The target is a SnoaL-like domain-containing protein, and the surface the binder covers is mostly a stretch of β-strands with a little adjoining loop. It offers both greasy and charged side chains. The binder is a helical minibinder of 75 residues.

Target sequence: MPATMDATALKALLQHTYFDNVDGARAEDAVKAFTPDVHWQHTQVWAHDGHDARHTDSLHGQDALHDFLAERVKQMQVIRITHHVDEVVTDGDRGAFRARVVGPDGSSKGFVGWVELRDGLLQRYIVMPEHPGA

Starting binder: MTEREKIKVLIELSFEVVERMYEYREENGITDEEDDEYLLEAEGLLERIPYFLFKGKAGEEDVEELIEEVKELFR

Structure prediction before any mutation:
Amino acid sequence: MPATMDATALKALLQHTYFDNVDGARAEDAVKAFTPDVHWQHTQVWAHDGHDARHTDSLHGQDALHDFLAERVKQMQVIRITHHVDEVVTDGDRGAFRARVVGPDGSSKGFVGWVELRDGLLQRYIVMPEHPGA
Amino acid sequence: MTEREKIKVLIELSFEVVERMYEYREENGITDEEDDEYLLEAEGLLERIPYFLFKGKAGEEDVEELIEEVKELFR
Repeated sequence: MPATMDATALKALLQHTYFDNVDGARAEDAVKAFTPDVHWQHTQVWAHDGHDARHTDSLHGQDALHDFLAERVKQMQVIRITHHVDEVVTDGDRGAFRARVVGPDGSSKGFVGWVELRDGLLQRYIVMPEHPGA
Repeated sequence: MTEREKIKVLIELSFEVVERMYEYREENGITDEEDDEYLLEAEGLLERIPYFLFKGKAGEEDVEELIEEVKELFR
């Protein structure tokens, strides 16, 4: 039986290893939260960069994710957003989380995510706006 | 049903829907987000399940209803 990651450990992986490094424009460190063969899906929380809400990026592998994040963190430094994980629940090697994207004026939008872990790292990562169909 | 059991079921349902969405995208050659009726329905379920995980307490009837809706998605 693989080791079970508790919610505290998953929250730290998401917040500190991943999001804090994304927010700090450290893409090479952010990708360390993931396995080499990660499946990474991200649905846009805000309309930006010429894309409406619900635009989905789907990436496979650490190298693809690194290249995507390296470009995206440049954009985030210009618009100065940060990511904050609020709550995490786990069941075995799977988990769900709720988080917020916070802008420089204090505005925020919620998003939710689903993850699967392998060897203590994110092998599956899927996020979407908290209210995509509103 | 205990709260832990409800969390387990809700996480399992979420992954069943997610796995079906990935399968559906592959079957239909969908590489980007589209106004696809099936994917929109699946997204609706993935919005409701986190509501019960984080913001509300789910009763057994809520969980049973979600189980049936997921089954209908796979039909």

At the start, the binder's first helix lies along the target's Val89, Asp91, Arg94, Trp114 and Arg124. A loop reaches the target's Arg54, and the second helix runs from there past Met128 to the strand holding Ala96 and Arg98. Each step tries substitutions on the best design so far, called the parent. All structures and binding outcomes here are computed, and none is measured.

Q: What does F15N/E33D/L46F do to the starting design?

A: Predicted affinity falls. The binder's Phe15, in the first helix, rests against the target's Arg94, Trp114, Val115, Glu116 and Arg124, whereas the small, polar Asn only grazes Arg94 and Trp114. In the loop, Asp33 keeps the salt bridge to target Arg54, and in the second helix Phe46 trades target Trp114 for Val112. Losing the broad ring at 15 is the likeliest cause, though it is not isolated.

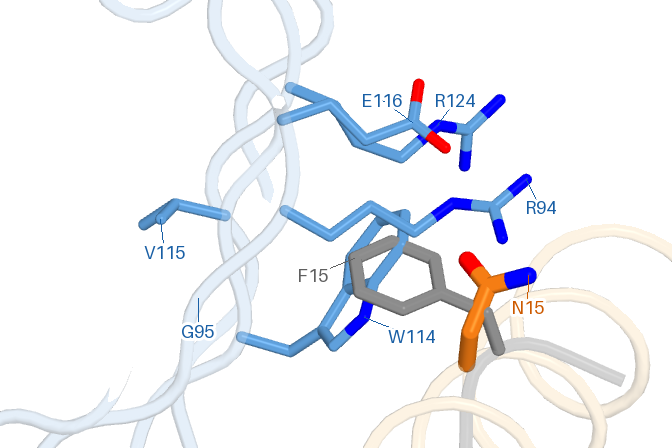
F15N, with the old side chain gray, the new one orange, and target residues including Arg94, Trp114 and Arg124 blue. Here and below, any dashes link polar atoms that lie close in one sampled model; some don't hold up in repeat predictions, and the text doesn't count them.

Q: What about reversing a charge in the second helix with E43R?

A: Predicted affinity holds about level. The binder gives up its Glu43 salt bridge to target Arg54, and the new Arg leans on target Met128. Either the bridge is worth little or the new contact offsets it. The parent stays.

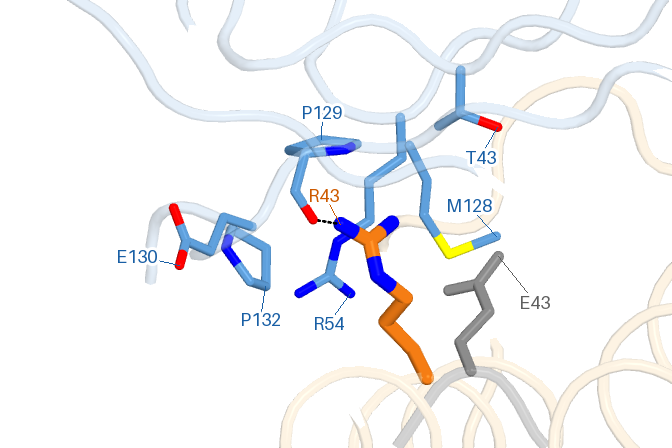
E43R among target residues including Arg54 and Met128.

Q: And a reversal in the first helix, E19K?

A: The binder is about as likely to bind, by the model, and the parent is retained. Its Glu19 pairs with the target's Arg94 and Arg124, while Lys finds no lasting partner. Exposed salt bridges compete with water, which may explain why these are expendable.

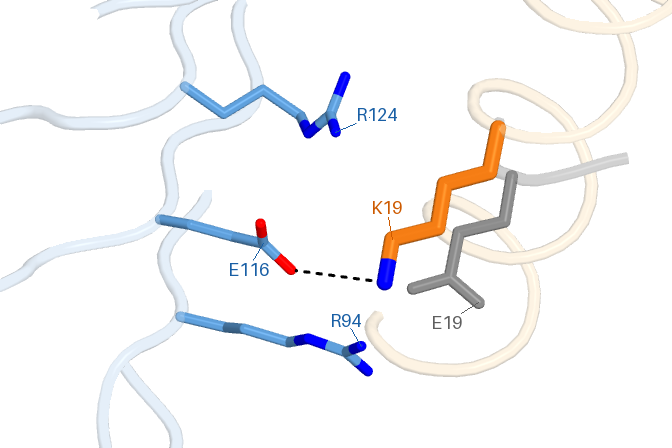
E19K beside target Arg94, Glu116 and Arg124.

Q: How does K8N/E47R/F54S fare?

A: It is less likely to bind, by the model. The binder's Asn8 still touches target Asp91 but cannot form the salt bridge Lys made. Arg47 exchanges a hydrogen bond to target His131 for bonds to the backbone of Pro129 and Glu130. At the end of the second helix, Phe54 covers the target's Glu87, Val89, Ala96, Phe97 and Arg98, and Ser reaches only Arg98. That uncovered patch is a plausible culprit.

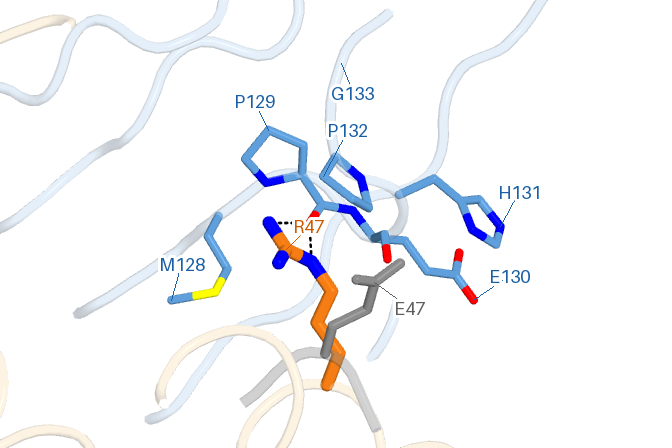
E47R near the target's Pro129, Glu130, His131 and Pro132.

Q: What happens with F54Y alone?

A: Predicted affinity drops. The binder's Tyr54 covers the same target residues as Phe and adds a hydrogen bond to the backbone of Phe97, so the contacts do not explain the loss. Perhaps burying the hydroxyl costs more than that bond repays.

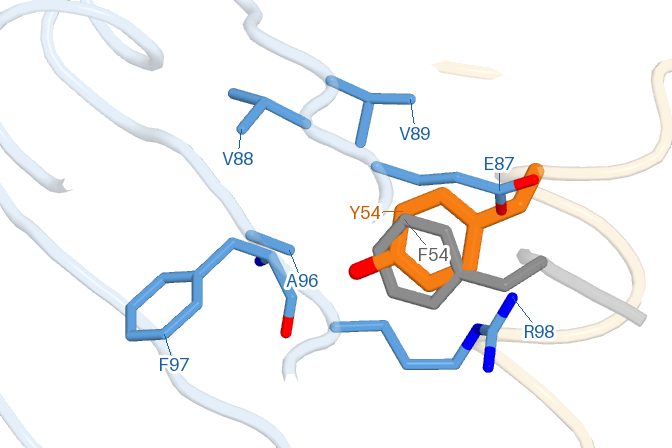
F54Y against target residues including Val89, Ala96, Phe97 and Arg98.

Q: What does L46F do on its own?

A: Predicted affinity hardly moves, and the parent stands. Like Leu, the binder's Phe46 sits on target Trp114 and Met128, and it also reaches Val112. Either hydrophobic side chain seems to serve, which points away from this substitution as the cause of the first step's loss.

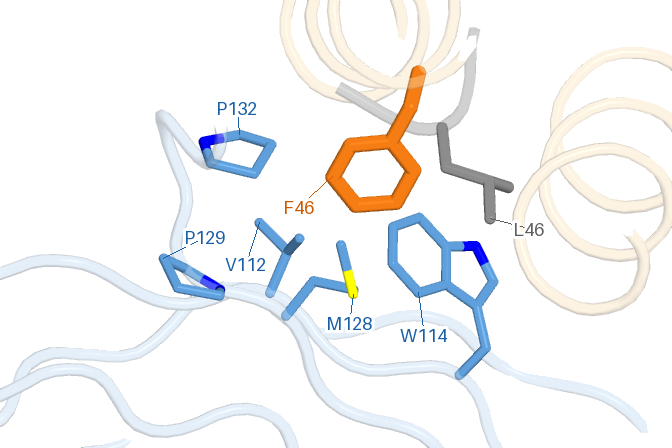
L46F beside target residues including Val112, Trp114 and Met128.

Q: Where does I7R/E33D/P50V take us?

A: Predicted affinity rises, and this becomes the parent. Each binder position keeps its target partners: Arg7 lies on Val89, Asp33 pairs with Arg54, and Val50 sits on Val112 and Trp114. Elsewhere, the binder's Tyr22 gains hydrogen bonds to the backbone of target Thr43 and Val127. Replacing proline restores a backbone NH and may let the second helix settle, but the three substitutions cannot be credited separately.

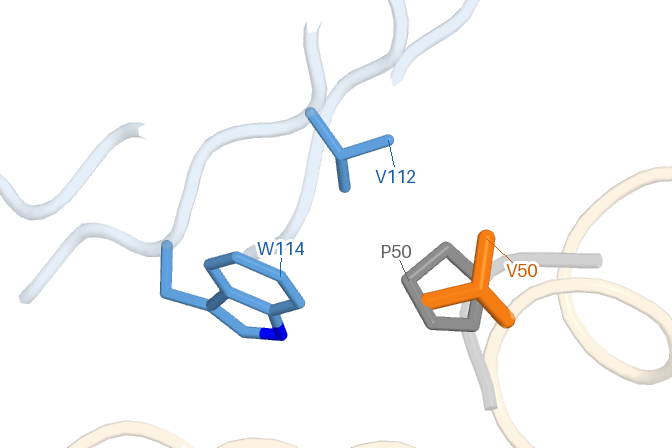
P50V against target Val112 and Trp114.

Q: What if the second helix takes E43L?

A: By the model, the binder is less likely to bind. Its Glu43 pairs with target Arg54 and touches Pro132, while Leu only brushes Arg54 and His131. Since Arg was tolerated here, the missing salt bridge is probably not the whole story. The site may prefer a long, polar side chain.

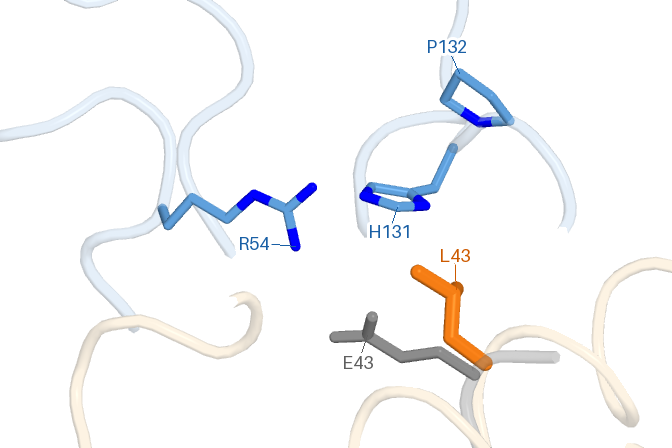
E43L near target Arg54, His131 and Pro132.

Q: What comes of E19Q/E43R/L46Y?

A: Predicted affinity declines. The binder's Gln19 still touches target Arg124 but loses the salt bridge, and Arg43 loses the bridge to Arg54 without finding a stable replacement. Tyr46 stays on target Trp114, adds Met128 and bonds to the backbone of Pro129. Losses bearable singly may add up, or the hydroxyl may fit poorly.

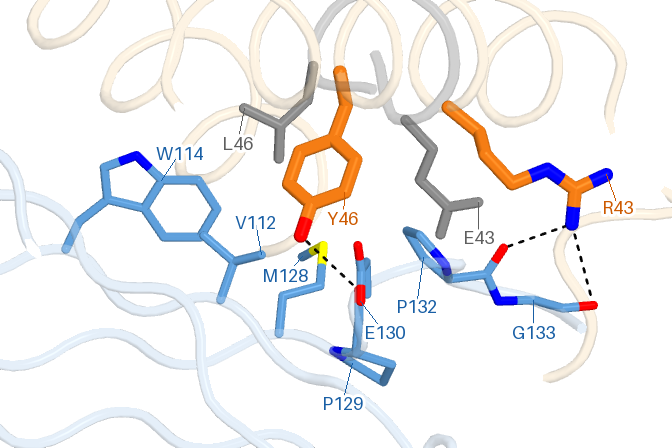
L46Y and E43R with target residues including Trp114, Met128 and Pro129.

Q: How does the model judge E19D/D32S/F54K?

A: Predicted affinity falls sharply. The binder's Asp19 keeps the salt bridge to target Arg124, but Ser32, in the loop, loses the hydrogen bond to His55. Lys54 abandons the target's Val89, Ala96 and Phe97, pairing with Glu130 while bringing its positive charge close to Arg98. Swapping that ring for a charge probably accounts for much of the damage.

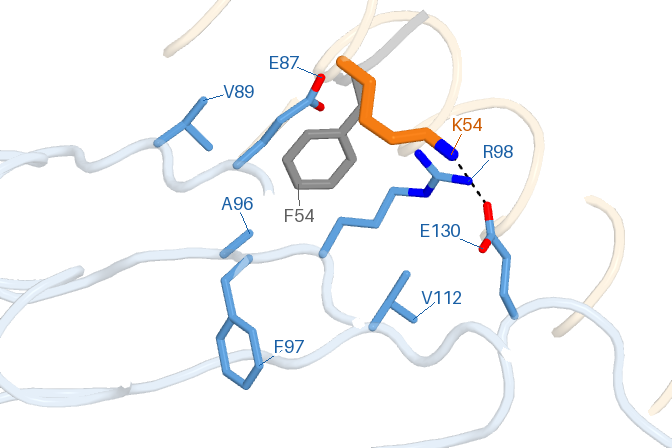
F54K among target residues including Glu87, Val89, Arg98 and Glu130.

Q: What does one extra carbon do in V50I?

A: It makes the binder less likely to bind, by the model. Its Ile50 meets target Val112 and Trp114 just as Val does, while its distant Glu19 no longer rests on Arg124. The contacts give no clear reason, though the larger side chain may nudge the binder out of position.

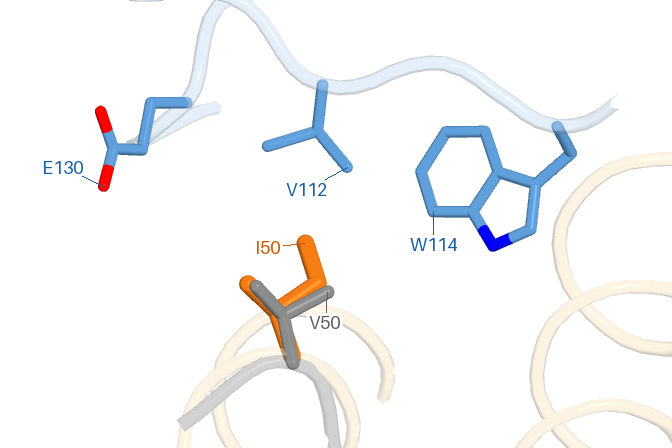
V50I beside target Val112, Trp114 and Glu130.

Q: And trimming the first helix with V18A?

A: The binder is more likely to bind, by the model, and becomes the new parent. Its Val18 touches target Trp114 and Ile126, and Ala keeps only Trp114. Around it, however, the binder's Glu12 gains a salt bridge to target Arg94, Phe15 reaches Glu116, and Tyr22 reaches Met128. The smaller side chain plausibly lets the helix sit closer to the strands.

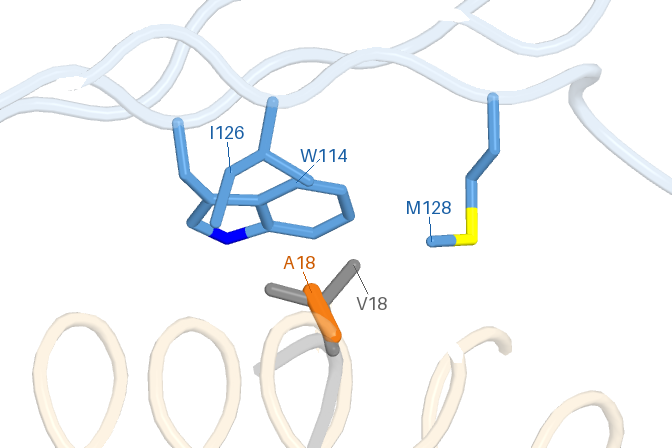
V18A facing target Trp114, Ile126 and Met128.

Q: What follows from I11V/E19Q/E47Q?

A: Predicted affinity goes down. The binder's Val11 keeps target Val89 and Asp91 but exchanges Thr90 for Gly95. Gln19 hydrogen-bonds to target Arg124 in place of a salt bridge, and Gln47 merely skims the His131 loop. The binder's Arg7 also loses its bond to the backbone of target Thr90. Several small losses may be accumulating.

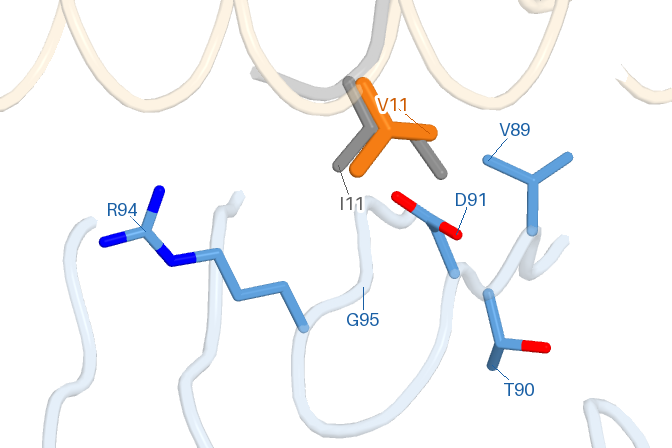
I11V near target residues including Val89, Thr90, Asp91 and Gly95.

Q: What about E47F/L53P/K55D, all in the second helix?

A: The result is far less likely to bind, by the model. The binder's Phe47 leaves target His131 for Val112, Trp114 and Glu130, Pro53 rests on Val89, and Asp55 turns a repulsion with Arg98 into a salt bridge. These look like gains, so the local contacts do not explain the fall. Proline may distort the helix beside the binder's Phe54, or the ring at 47 may crowd the interface.

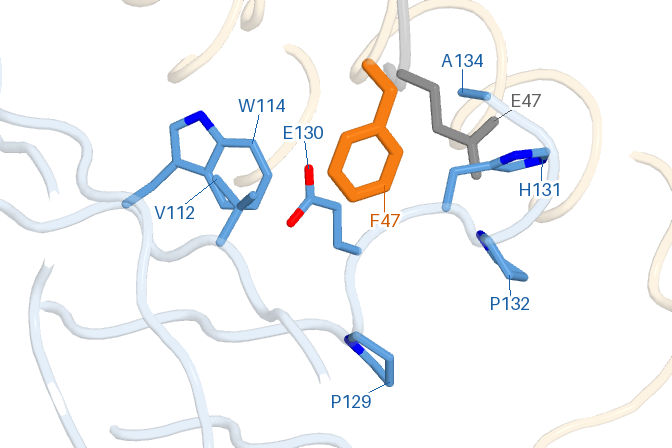
E47F among target residues including Val112, Trp114, Glu130 and His131.

Q: Does V9I, in the first helix, change anything?

A: Predicted affinity is essentially unchanged, as is the parent. Neither Val nor Ile at this binder position makes lasting contact with the target, so a conservative swap has little to act on.

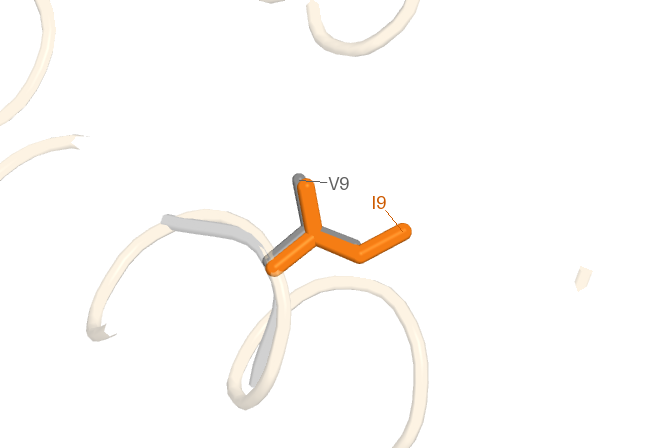
V9I, with no target residue close enough to be drawn.

Q: How does E43R behave on the present parent?

A: Once again predicted affinity stays about where it was, and the substitution is not carried forward. The binder's Arg43 loses the salt bridge to target Arg54, but keeps the hydrogen bond to His131 and adds one to the backbone of Pro129. A long, polar side chain can evidently find other partners here.

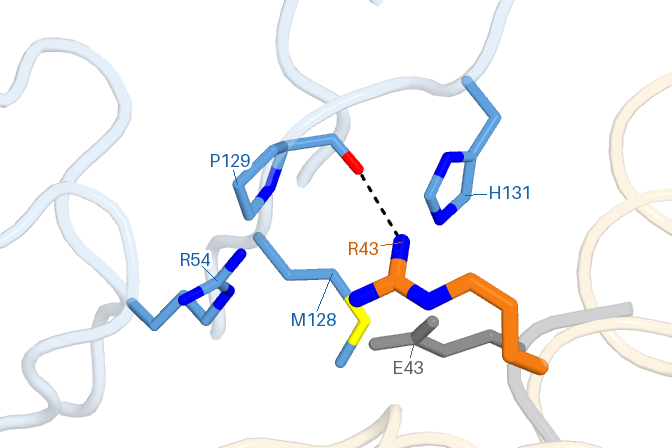
E43R with target Arg54, Met128, Pro129 and His131.

Q: What does K55Y do at the end of the second helix?

A: By the model, binding is neither more nor less likely, so the parent remains. The binder's Lys55 sits near the like charge of target Arg98, while Tyr lies against Arg98 and hydrogen-bonds to Glu130. The repulsion may be mild to begin with, since lysine can swing out into water.

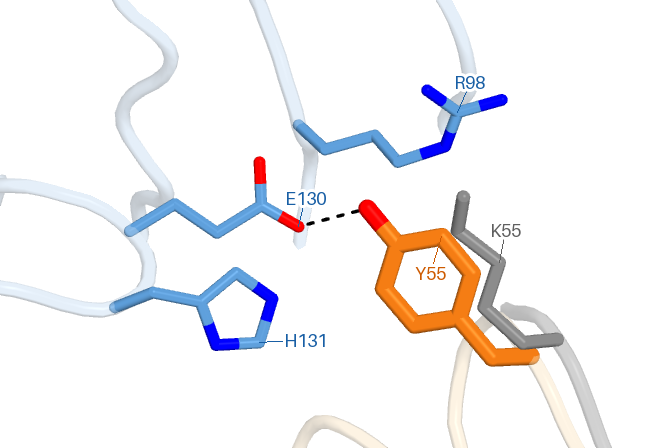
K55Y beside target Arg98, Glu130 and His131.

Q: What is the effect of R4A/E47W/F54M?

A: Predicted affinity plunges. The binder's Arg4 only grazes target Asp91, so Ala gives up little. Trp47 spreads over the target's Val112, Met128 and the His131 loop, and Met54 touches everything Phe did, plus Val88. Broader contact is thus no guarantee. Flexible Met may be a poor stand-in for a flat ring, or Trp may be too bulky, and this step cannot separate the two.

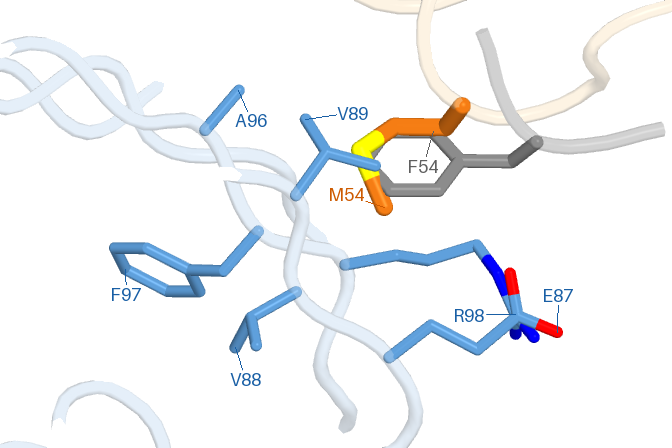
F54M against target residues including Val88, Val89, Ala96 and Arg98.

Q: What happens with D62E, in the third helix?

A: There is no real change in predicted affinity, and the parent is kept. The substitution preserves the charge, and neither binder side chain has a steady partner on the target.

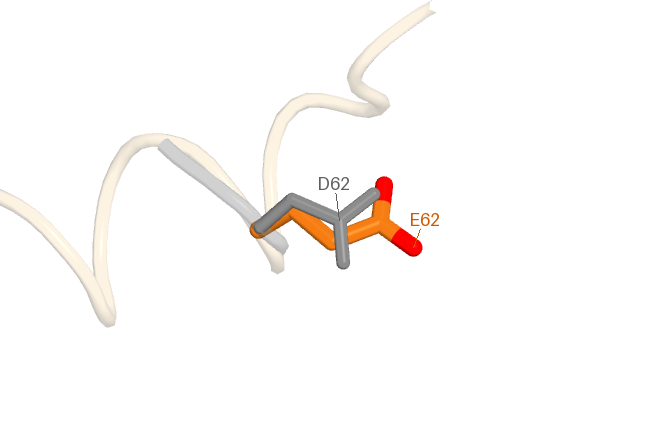
D62E, with no target residue near enough to be shown.

The best design overall carries I7R/V18A/E33D/P50V. It is far more likely to bind than the start, by the model, and its interface is predicted with confidence.

Final binder: MTEREKRKVLIELSFEVAERMYEYREENGITDDEDDEYLLEAEGLLERIVYFLFKGKAGEEDVEELIEEVKELFR

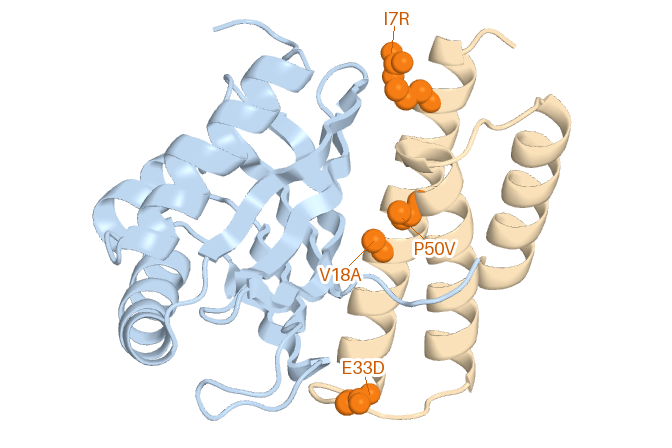
The final complex, with the target pale blue, the binder pale orange, and side chains that differ from the start as orange spheres.

So what does this target want? The predictions favor close hydrophobic packing on its strands. The binder's Phe54 covers the patch around target Val89, Ala96 and Arg98, and every design that replaces it does worse, even with Tyr alone. The binder's Phe15 spans target Arg94, Trp114 and Arg124 and appears to need its ring too. Around target Trp114, fit seems to matter more than bulk: the model prefers Ala to Val at binder position 18 and Val to Ile at 50, and accepts Leu or Phe at 46.

Polar contacts complete the modelled interface. The binder's Tyr22 bonds to the backbone of target Thr43 and Val127, its loop at Thr31 and Asp32 holds target His55 and Thr56, and its Lys8, Glu12 and Glu19 pair with target Asp91, Arg94 and Arg124. Some charges are negotiable, as the reversals at binder positions 19 and 43 show, but 43 does better with Glu or Arg than with Leu.

The predictions argue against shrinking or charging the binder's rings at 15 and 54, and against enlarging 18 or 50. Large aromatics at 47 and proline at 53 are also suspect, although they were tried only in combination with other substitutions.